# Shaping an antibody to a bacterial DUF2283 protein

The binder covers a surface of mixed character on its target, a bacterial DUF2283 domain-containing protein. Strands supply hydrophobic side chains interspersed with charged ones, while neighbouring loops and helices present many acidic groups.

Target sequence: MKVVKMFYDQEGDILEVRFAAGKEGKRTGIGLNEDVTLFCDCDYSEIQGLTILAYSKLVALPPQSLSELEEAPCEVKEKVRKLLQGERLQPFLSLENDGLRLHDVRVTQLASA

Starting antibody Fv, heavy-chain and light-chain variable domains: VH: QVQLKESGPGLVAPSQSLSITCTVSGFSLIDHSLNWVRQPPGKGLEWLGMIRGDGSTVYNSALKSRLSISKDNSKSQVFLKMNSLHTDDTARYYCARTGGRAMAYWGQGTTLTVSS VL: DIQMTQSPASLSASVGETVTITCRASGNIRRLLAWYQQKQGKSPQLLVYYWDDQADGVPSRFSGSGSGTQYSLKINSLQPEDFGSYYCQHYRRSQWTFGGGTKLEIK

This is the structural model for those sequences.
């Protein structure tokens, strides 16, 4: 699993992550909640990026709701839940009882692209 | 499904106070932040502030001393209050939901005229 | 606070032309920038977020670009429904600011 770029913006409190894309074409964004956005291919099969706002606050909190994902069509929700369990995202987040636990990666450096 | 609607007094005299209500449906105010944005006639958009799911607020620093945003989660309502109104406060006032993808949902707006 | 300078303030173009609208931030906004379209008498509608990602239902002829302090919205092959006002907005810090707007008019 290869991270191309990871950057924590301390002034903005924003984590930005980009993964190597295997699929060409138009990228799409998927809001999980007001602070967390995933980016993937148009078929929802490959994670290509992740943006987390208010990052330092969220990693200190209990699992966050998936309030925006719950507004997506059923088929999209199922595909995105599979992506959330994939290896690419495991360093950054995990699902816990339908909540989204965010991991603090500022204390560990992930593998480079 | 996600809907936002502003309602307010329409016309208010200078030096009085404004109260505008944003009523939402299709989502819970505990899970989402709401913004207030205004647009004076013929002018651009101006962000006023927001209230987060946990009730905390952030205000436009230029207007902070006159603004108050509050909400009633059980009624699905967010309130904008503004004191010491001036004719320059004449504008269309919008509420908009913040998401992981910026402000994707907006109300239709309500017009406030501040006039003697 | 980060200020947004949007240019041009107005722009005339014909159907089928390609136009570019530019926003400059007074500090680095790390691509946390959105573009909105507002037709006369209507509410703003999100076009692009995170500098180059299209909102749901937005035609592919709208594209964002940029980094750091300079960002652009490009509209390829203008359609009659594209005329109206456009606003950029950053959301990197707690103080969120709109650009001054660009009025796009039919020539």
């Amino acid at each position: 699993m290869k991270v191309v770029k990871m950057f924590y913006d301390q002034e903005g409190d924003i984590l930005e992550v980009r993964f190597a894309a295997g699929k060409e074409g138009k990228r799409t964004g998927i809001g999980l909640n007001e602070d967390v956005t995933l980016f993937c291919d148009c078929d929802y099969s490959e994670i290509q990026g992740l943006t987390i706002l208010a990052y330092s606050k969220l990693v200190a909190l209990p699992p966050q709701s998936l309030s925006e994902l719950e507004e997506a069509p059923c088929e999209v929700k199922e595909k995105v839940r599979k992506l959330l369990q994939g290896e690419r995202l495991q360093p950054f987040l995990s699902l816990e009882n339908d909540g989204l636990r965010l991991h603090d990666v500022r204390v560990t450096q992930l593998a480079s692209a | 499904q996600v809907q936002l609607k502003e309602s307010g007094p329409g016309l208010v005299a200078p030096s009085q106070s404004l109260s505008i209500t944003c009523t939402v449906s299709g989502f819970s105010l505990i899970d989402h932040s709401l913004n207030w944005v205004r647009q004076p006639p013929g002018k651009g958009l101006e962000w006023l502030g927001m209230i987060r799911g946990d009730g905390s607020t952030v205000y436009n620093s230029a207007l902070k001393s006159r603004l108050s945003i509050s909400k009633d989660n059980s009624k699905s309502q967010v309130f904008l209050k503004m004191n010491s109104l001036h004719t320059d406060d004449t504008a269309r006032y919008y509420c908009a939901r913040t998401g992981g993808r910026a402000m994707a949902y907006w109300g239709q707006g309500t017009t406030l005229t501040v006039s003697s | 606070d980060i200020q947004m300078t949007q240019s041009p303030a107005s722009l005339s173009a014909s159907v089928g032309e390609t136009v570019t609208i530019t926003c400059r931030a007074s500090g680095n906004i790390r691509r946390l920038l959105a573009w909105y379209q507002q037709k006369q008498g209507k509410s703003p509608q999100l076009l692009v977020y995170y500098w180059d990602d299209q909102a749901d239902g937005v035609p592919s002829r709208f594209s964002g670009s940029g980094s750091g302090t300079q960002y652009s919205l490009k509209i390829n092959s203008l359609q009659p429904e594209d005329f109206g006002s456009y606003y950029c907005q950053h959301y990197r810090r707690s103080q969120w600011t709109f650009g001054g707007g660009t009025k796009l008019e039919i020539k």

All structures and binding effects here are computed predictions, not measurements. Numbering runs sequentially along each chain, without an antibody numbering scheme. Each candidate is built on and compared with the working design, the best so far, and its replacements are carried forward only where stated.

## 1. Heavy-chain L34V

Heavy-chain Leu34, in CDR-H1, has no steady contact with the target. The L34V variant is predicted to leave the binder about as able to bind. Valine makes no steady contact either, which probably explains the indifference. Elsewhere, light-chain Trp51 settles against target Arg27, and light-chain Tyr49 loses its packing on target Phe39.

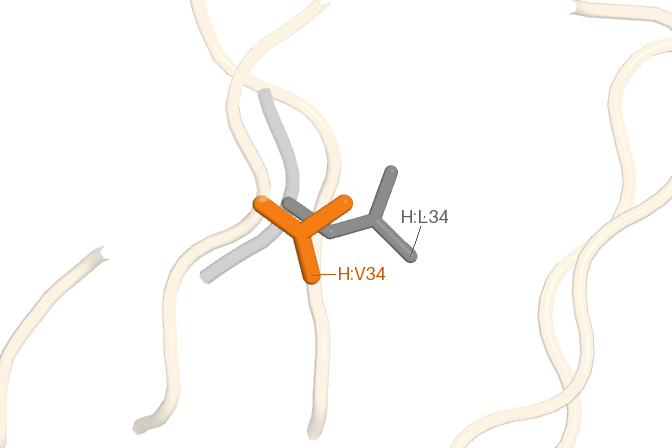
Heavy-chain L34V, old side chain gray and new orange, with no target residue (blue in other close-ups) near enough to draw. Each close-up shows one of several predicted models, with close polar atoms joined by dashes; the description keeps to bonds found in a majority of the models.

## 2. Light-chain L32N/W51Y

Light-chain Leu32, in CDR-L1, packs against target Ile14, while Trp51, in CDR-L2, grazes target Arg27. With L32N/W51Y present, the binder's hold is expected to loosen. No reliable pose emerges. A polar asparagine may suit the hydrophobic Ile14 poorly, but the replacements cannot be judged separately.

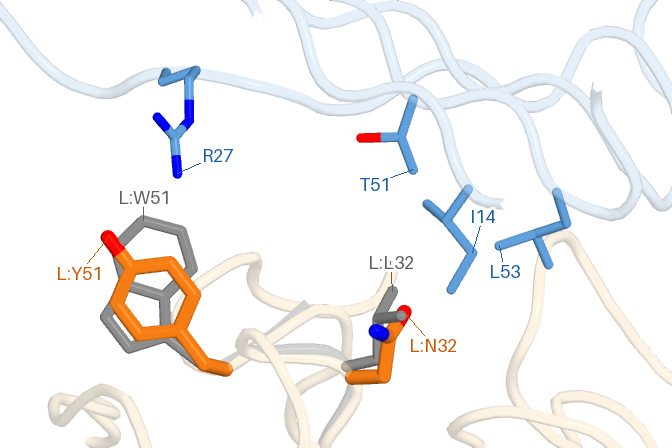
Light-chain L32N/W51Y, overlaid on the earlier pose, with target Ile14, Arg27, Thr51 and Leu53.

## 3. Light-chain R30W/Y50F

Light-chain Arg30 lies against target Phe7 and forms a salt bridge with Glu16. Light-chain Tyr50 hydrogen-bonds to that same glutamate and packs on Phe39. Upon R30W/Y50F, the complex is predicted to form far less readily. Its geometry is uncertain, but losing both the charge and the hydroxyl plausibly leaves Glu16 without a partner.

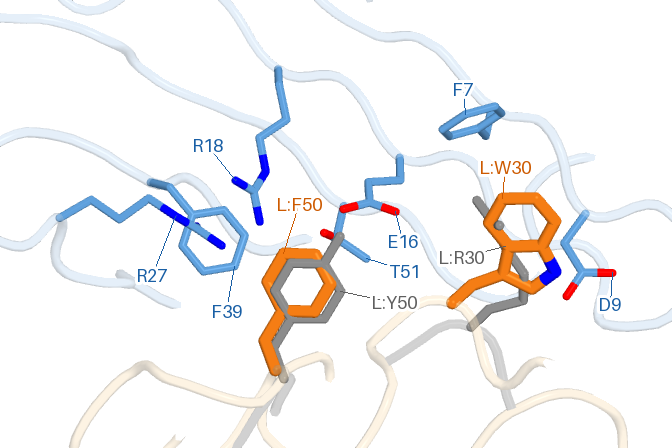
Light-chain R30W/Y50F with target Phe7, Glu16 and Phe39.

## 4. Light-chain R30I

Here light-chain Arg30, the partner of target Phe7 and Glu16, changes alone. Relative to the working design, predicted binding deteriorates with R30I. The variant cannot be placed with confidence. Isoleucine cannot form a salt bridge, and the interface at this stage may depend on that pairing.

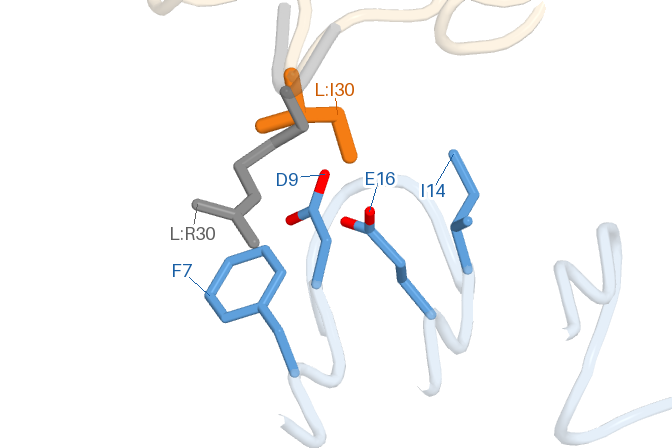
Light-chain R30I with target Phe7, Asp9, Ile14 and Glu16.

## 5. Heavy-chain H32F/R101A

Heavy-chain His32 rests against target Ser67 and Glu68, and Arg101, in CDR-H3, hydrogen-bonds to the backbone of target Gly29. Under H32F/R101A, computed affinity goes down. No dependable pose results. Alanine lacks arginine's reach and donor groups, a possible cause, although this pair does not isolate it.

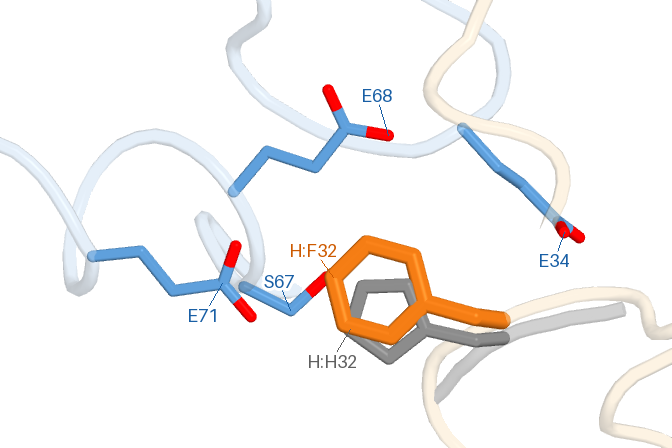
Heavy-chain H32F, overlaid on the earlier pose, with target Glu34, Ser67, Glu68 and Glu71.

## 6. Heavy-chain R101Q

Heavy-chain Arg101, which reaches the backbone of target Gly29, now changes alone. The model says R101Q greatly weakens the interface. The pose is unresolved. Since glutamine can also donate hydrogen bonds, arginine's length or positive charge probably matters on this acidic target.

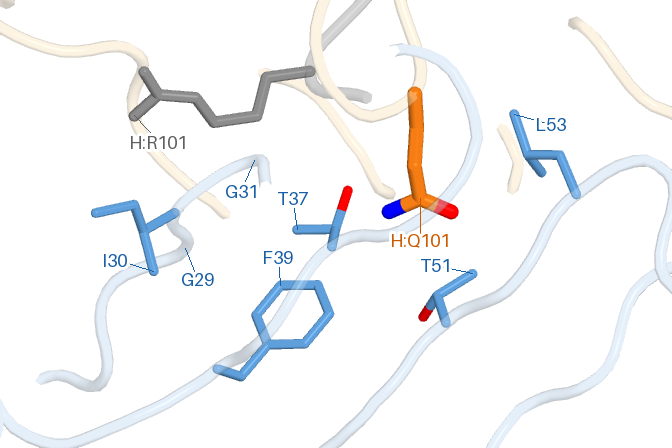
Heavy-chain R101Q with target Gly29, Thr37, Phe39 and Leu53.

## 7. Heavy-chain T98Y/light-chain L32I

Heavy-chain Thr98 only brushes target Glu34 and Glu68, while light-chain Leu32 contacts target Ile14. The T98Y/L32I variant is predicted to be less able to bind. Without a trustworthy pose, the cause stays open: tyrosine may crowd CDR-H3, or isoleucine's branching may fit less well than leucine's.

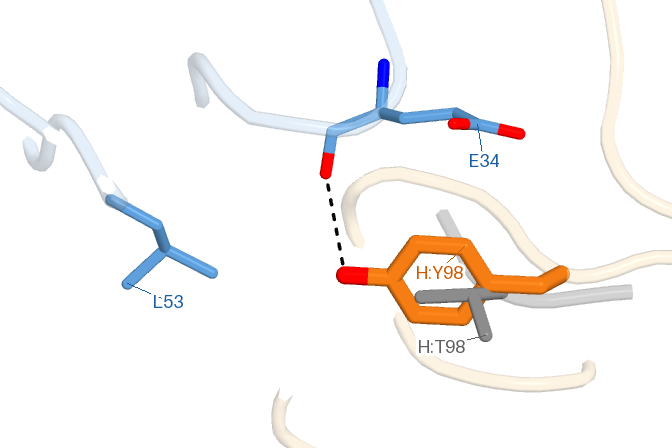
Heavy-chain T98Y with target Glu34 and Leu53.

## 8. Heavy-chain D54T/light-chain R30S

Heavy-chain Asp54, in CDR-H2, forms a salt bridge with target Lys57, as light-chain Arg30 does with target Glu16 beside Phe7. Provided D54T/R30S is present, the modelled hold loosens. No clear binding mode is found. Neutral side chains can sustain neither salt bridge, and either loss could contribute.

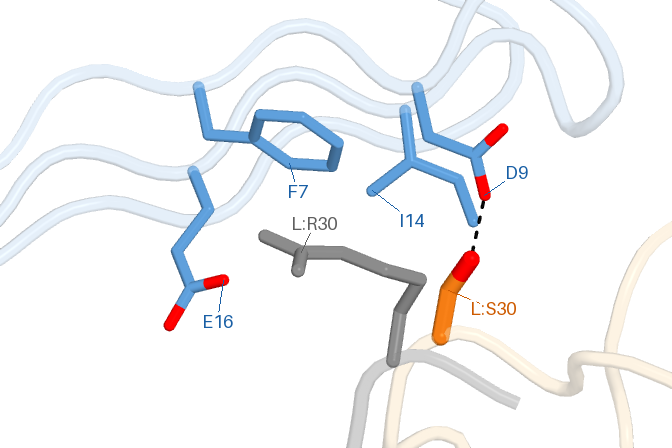
Light-chain R30S with target Phe7, Asp9, Ile14 and Glu16.

## 9. Heavy-chain D31G/G53S

Heavy-chain Asp31 packs against target Ser67, while Gly53, in CDR-H2, has no lasting contact. Upon D31G/G53S, the complex is predicted to form more readily, and this candidate becomes the working design.

Gly31 hydrogen-bonds to Ser67 through its backbone, and Ser53 engages target Glu34 through both backbone and side chain. Removing a negative charge near an acidic surface and adding a small donor could each help.

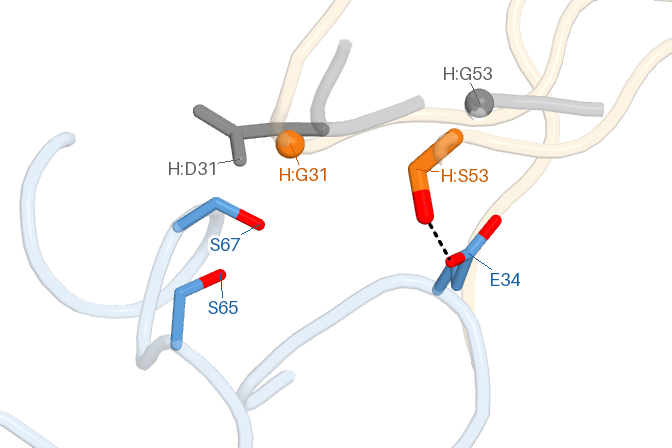
Heavy-chain D31G/G53S with target Glu34, Ser65 and Ser67.

## 10. Heavy-chain S33H

Heavy-chain Ser33 hydrogen-bonds to target Glu34 with its backbone and hydroxyl. With S33H, predicted binding deteriorates sharply. Histidine packs on Glu34 and hydrogen-bonds to target Asp35, but serine's bonds disappear, as does the backbone bond from heavy-chain Ser53. The ring seems too large for the close arrangement around Glu34.

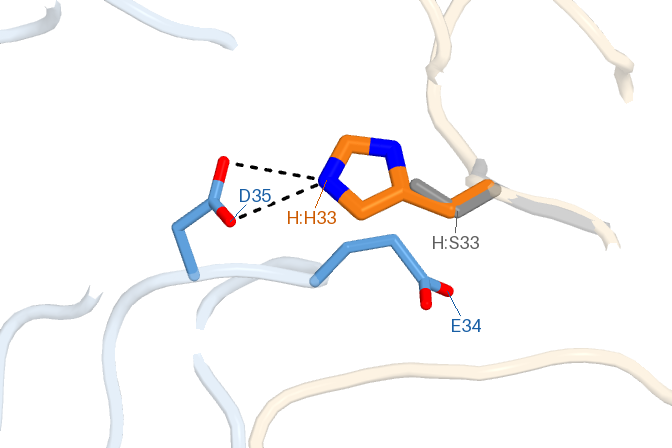
Heavy-chain S33H with target Glu34 and Asp35.

## 11. Heavy-chain R52Y/light-chain Y50I

Heavy-chain Arg52 forms salt bridges with target Glu34 and Asp35, though it sits near the like charge of Lys57. Light-chain Tyr50 now hydrogen-bonds to target Glu16 and Arg18 and packs on Arg18 and Phe39. Under R52Y/Y50I, computed affinity falls steeply. No convincing pose remains, perhaps because both chains lose polar anchors together.

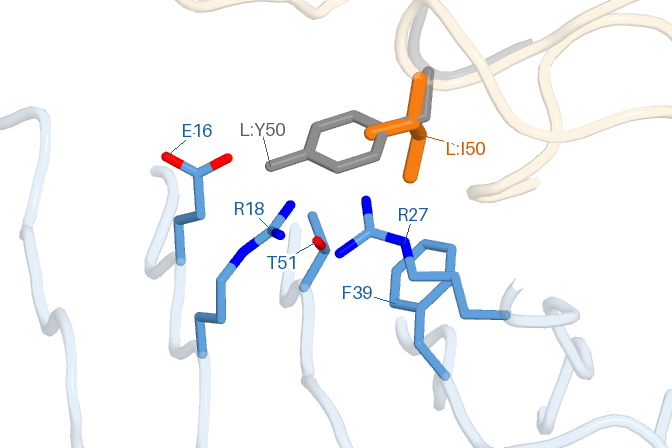
Light-chain Y50I with target Glu16, Arg18 and Phe39.

## 12. Heavy-chain H32A

In the working design, heavy-chain His32 lies against target Ser67. The model says H32A weakens the interface substantially. The binder's placement becomes uncertain. That modest contact hardly explains so large an effect, so the ring may also support the shape of CDR-H1.

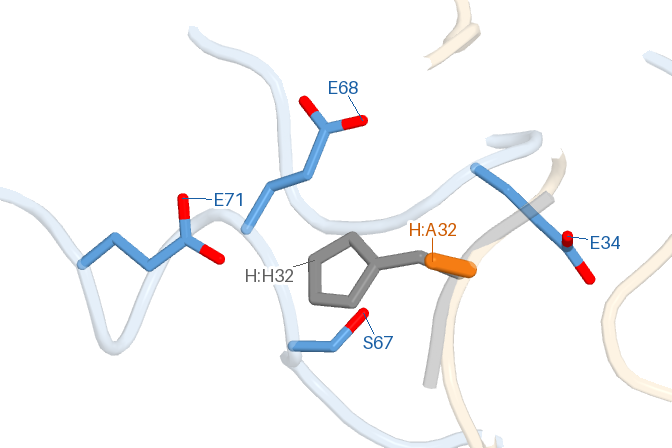
Heavy-chain H32A with target Glu34, Ser67, Glu68 and Glu71.

## 13. Heavy-chain R52Q

Heavy-chain Arg52, paired with target Glu34 and Asp35 and close to Lys57, changes alone. The R52Q variant is expected to be less able to bind. Glutamine merely skims Glu34 and Lys57. Attraction to the acidic loop apparently outweighs any repulsion from the lysine.

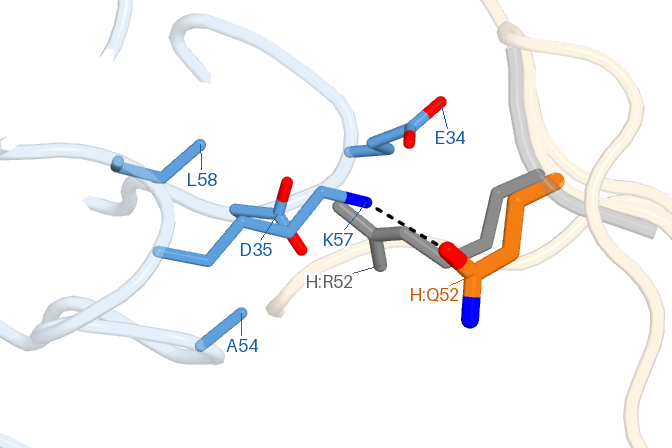
Heavy-chain R52Q with target Glu34, Asp35 and Lys57.

## 14. Heavy-chain H32F/G99Q

Heavy-chain His32 contacts target Ser67, and Gly99, in CDR-H3, lightly touches target Asn33, Glu34 and Glu68. With H32F/G99Q present, the predicted hold tightens, and both replacements enter the working design.

Phe32 spreads across Ser67, Glu68 and Glu71, Gln99 packs on Glu68, and heavy-chain Arg101 gains contact with target Leu53. Fuller packing against the helix seems to outweigh the lost backbone bond from heavy-chain Ser33 to Glu34, and the lost contacts of light-chain Leu32 with Ile14 and Arg92 with Glu11. Neither replacement is isolated, but H32F now looks a less likely cause of candidate 5's decline.

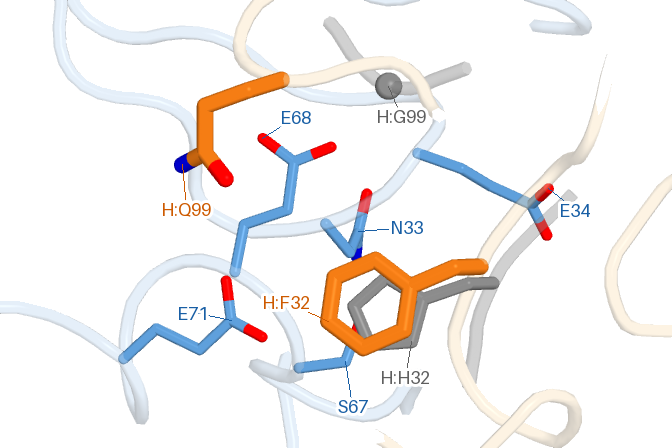
Heavy-chain H32F/G99Q with target Glu34, Ser67, Glu68 and Glu71.

## 15. Light-chain R92Y

Light-chain Arg92, in CDR-L3, forms a salt bridge with target Asp9. Upon R92Y, the modelled complex forms more readily, and the replacement is kept.

Tyrosine hydrogen-bonds to Asp9 and the backbone of target Gly12 while packing on Gly12 and Ile14. It probably suits this spot by serving polar and hydrophobic neighbours together. Light-chain Leu32 and Arg93 gain packing on target Leu53 and Gly12 respectively, although heavy-chain Ser53 loses its backbone bond to Glu34.

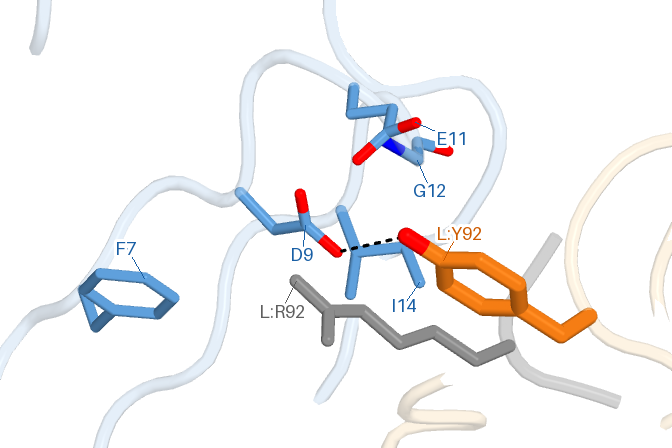
Light-chain R92Y with target Asp9, Gly12 and Ile14.

## 16. Light-chain D53V

Light-chain Asp53, in CDR-L2, now packs on target Thr28 and hydrogen-bonds to the backbone of Gly29. Predicted binding improves with D53V, which joins the working design.

Valine gives up the hydrogen bond but packs on both Thr28 and Phe39. A nonpolar group likely suits this aromatic patch better than a carboxylate, which is costly to strip of water. Light-chain Tyr50 also trades a hydrogen bond to target Thr51 for packing on Thr37.

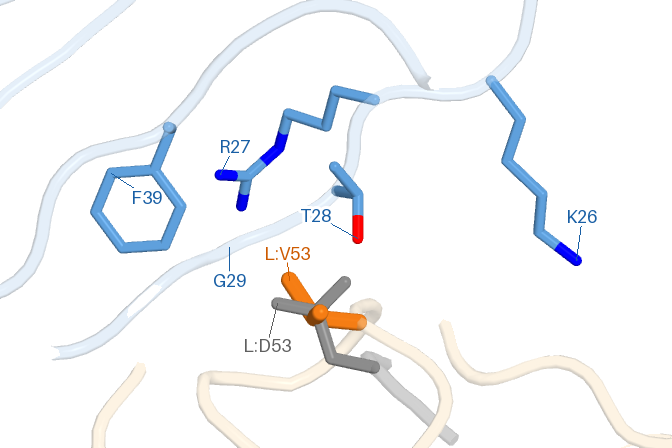
Light-chain D53V with target Thr28, Gly29 and Phe39.

## 17. Heavy-chain V58Y/light-chain R30I

Heavy-chain Val58 has no steady target contact. Light-chain Arg30 packs on target Phe7 and Asp9 and pairs with Glu16. Under V58Y/R30I, computed affinity holds roughly steady, so the working design stands.

Tyr58 finds no steady partner, Ile30 retains only the Asp9 packing, and heavy-chain Arg52 regains a salt bridge with target Asp35. The contrast with candidate 4 suggests that the remodelled interface depends less on Arg30, though compensation by V58Y cannot be excluded.

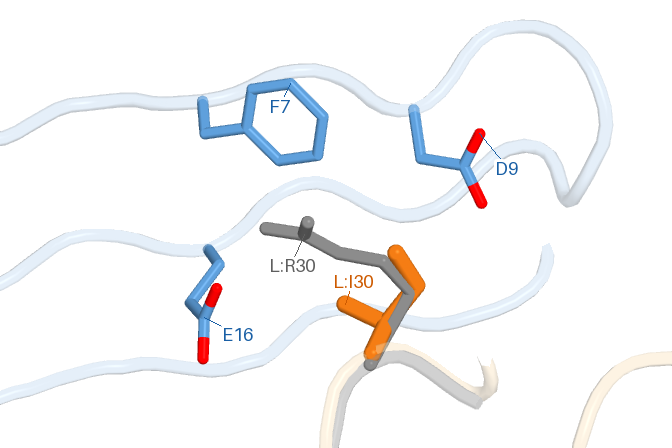
Light-chain R30I with target Phe7, Asp9 and Glu16.

## 18. Heavy-chain G100E/light-chain Y92L

Heavy-chain Gly100 hydrogen-bonds through its backbone to target Glu68. Light-chain Tyr92 bonds to and packs on target Asp9 and Gly12, and also contacts Ile14. The model says G100E/Y92L severely weakens the interface, and the pair is set aside.

Glu100 keeps the backbone bond, packs on target Ile30 and Gly31, and hydrogen-bonds to the Gly31 backbone. Leu92, however, only grazes Ile14. Light-chain Tyr50 exchanges its Thr37 packing for a bond to Glu16, and heavy-chain Arg101 loses a salt bridge with target Asp35. Losing tyrosine's contacts and adding negative charge are both plausible causes.

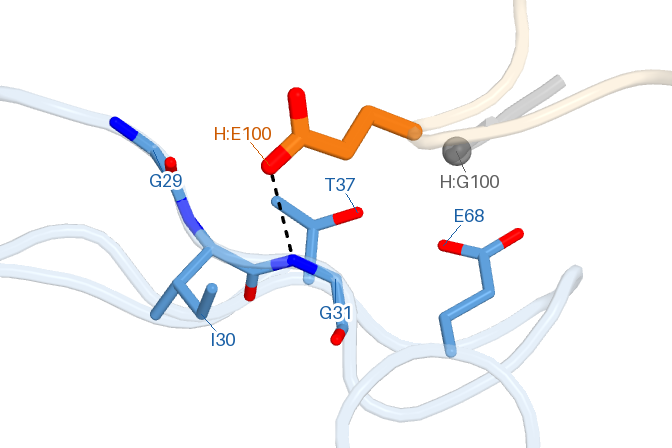
Heavy-chain G100E with target Ile30, Gly31 and Glu68.

## The resulting design

The best design overall is candidate 16, carrying heavy-chain D31G/H32F/G53S/G99Q and light-chain D53V/R92Y. It is predicted to bind far better than the starting antibody, with a confidently modelled interface.

Final sequence: VH: QVQLKESGPGLVAPSQSLSITCTVSGFSLIGFSLNWVRQPPGKGLEWLGMIRSDGSTVYNSALKSRLSISKDNSKSQVFLKMNSLHTDDTARYYCARTQGRAMAYWGQGTTLTVSS VL: DIQMTQSPASLSASVGETVTITCRASGNIRRLLAWYQQKQGKSPQLLVYYWDVQADGVPSRFSGSGSGTQYSLKINSLQPEDFGSYYCQHYYRSQWTFGGGTKLEIK

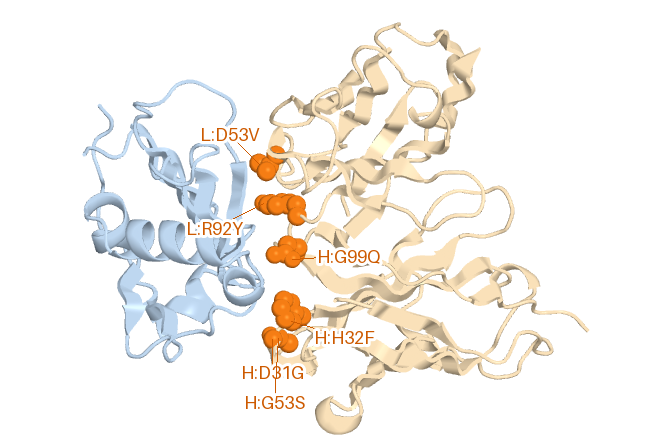
The final complex, target pale blue and binder pale orange, with side chains that differ from the start as orange spheres.

## What this target wants from a binder

Around target Glu34, the predictions favor small hydrogen-bond donors, serines at heavy-chain 33 and 53. They favor arginine at heavy-chain 101, which meets target Asp35 and Leu53, and at heavy-chain 52, although its contacts vary. Along target Ser67, Glu68 and Glu71, the favored heavy-chain arrangement combines backbone bonds from Gly31 and Gly100, packing from Phe32 and Gln99, and a salt bridge from Arg97. Heavy-chain Asp54 complements target Lys57.

Across the strands, the predictions favor light-chain tyrosine at 92 for target Asp9, Gly12 and Ile14, and nonpolar Val53 beside Tyr50 over target Phe39. Light-chain Arg30, Asp52 and Arg93 pair with target Glu16, Arg27 and Glu11 respectively, though Arg30 may become dispensable.

The predictions argue against bulk at heavy-chain 33, removing the ring at heavy-chain 32, neutralizing heavy-chain 52 or 101, and a carboxylate at light-chain 53.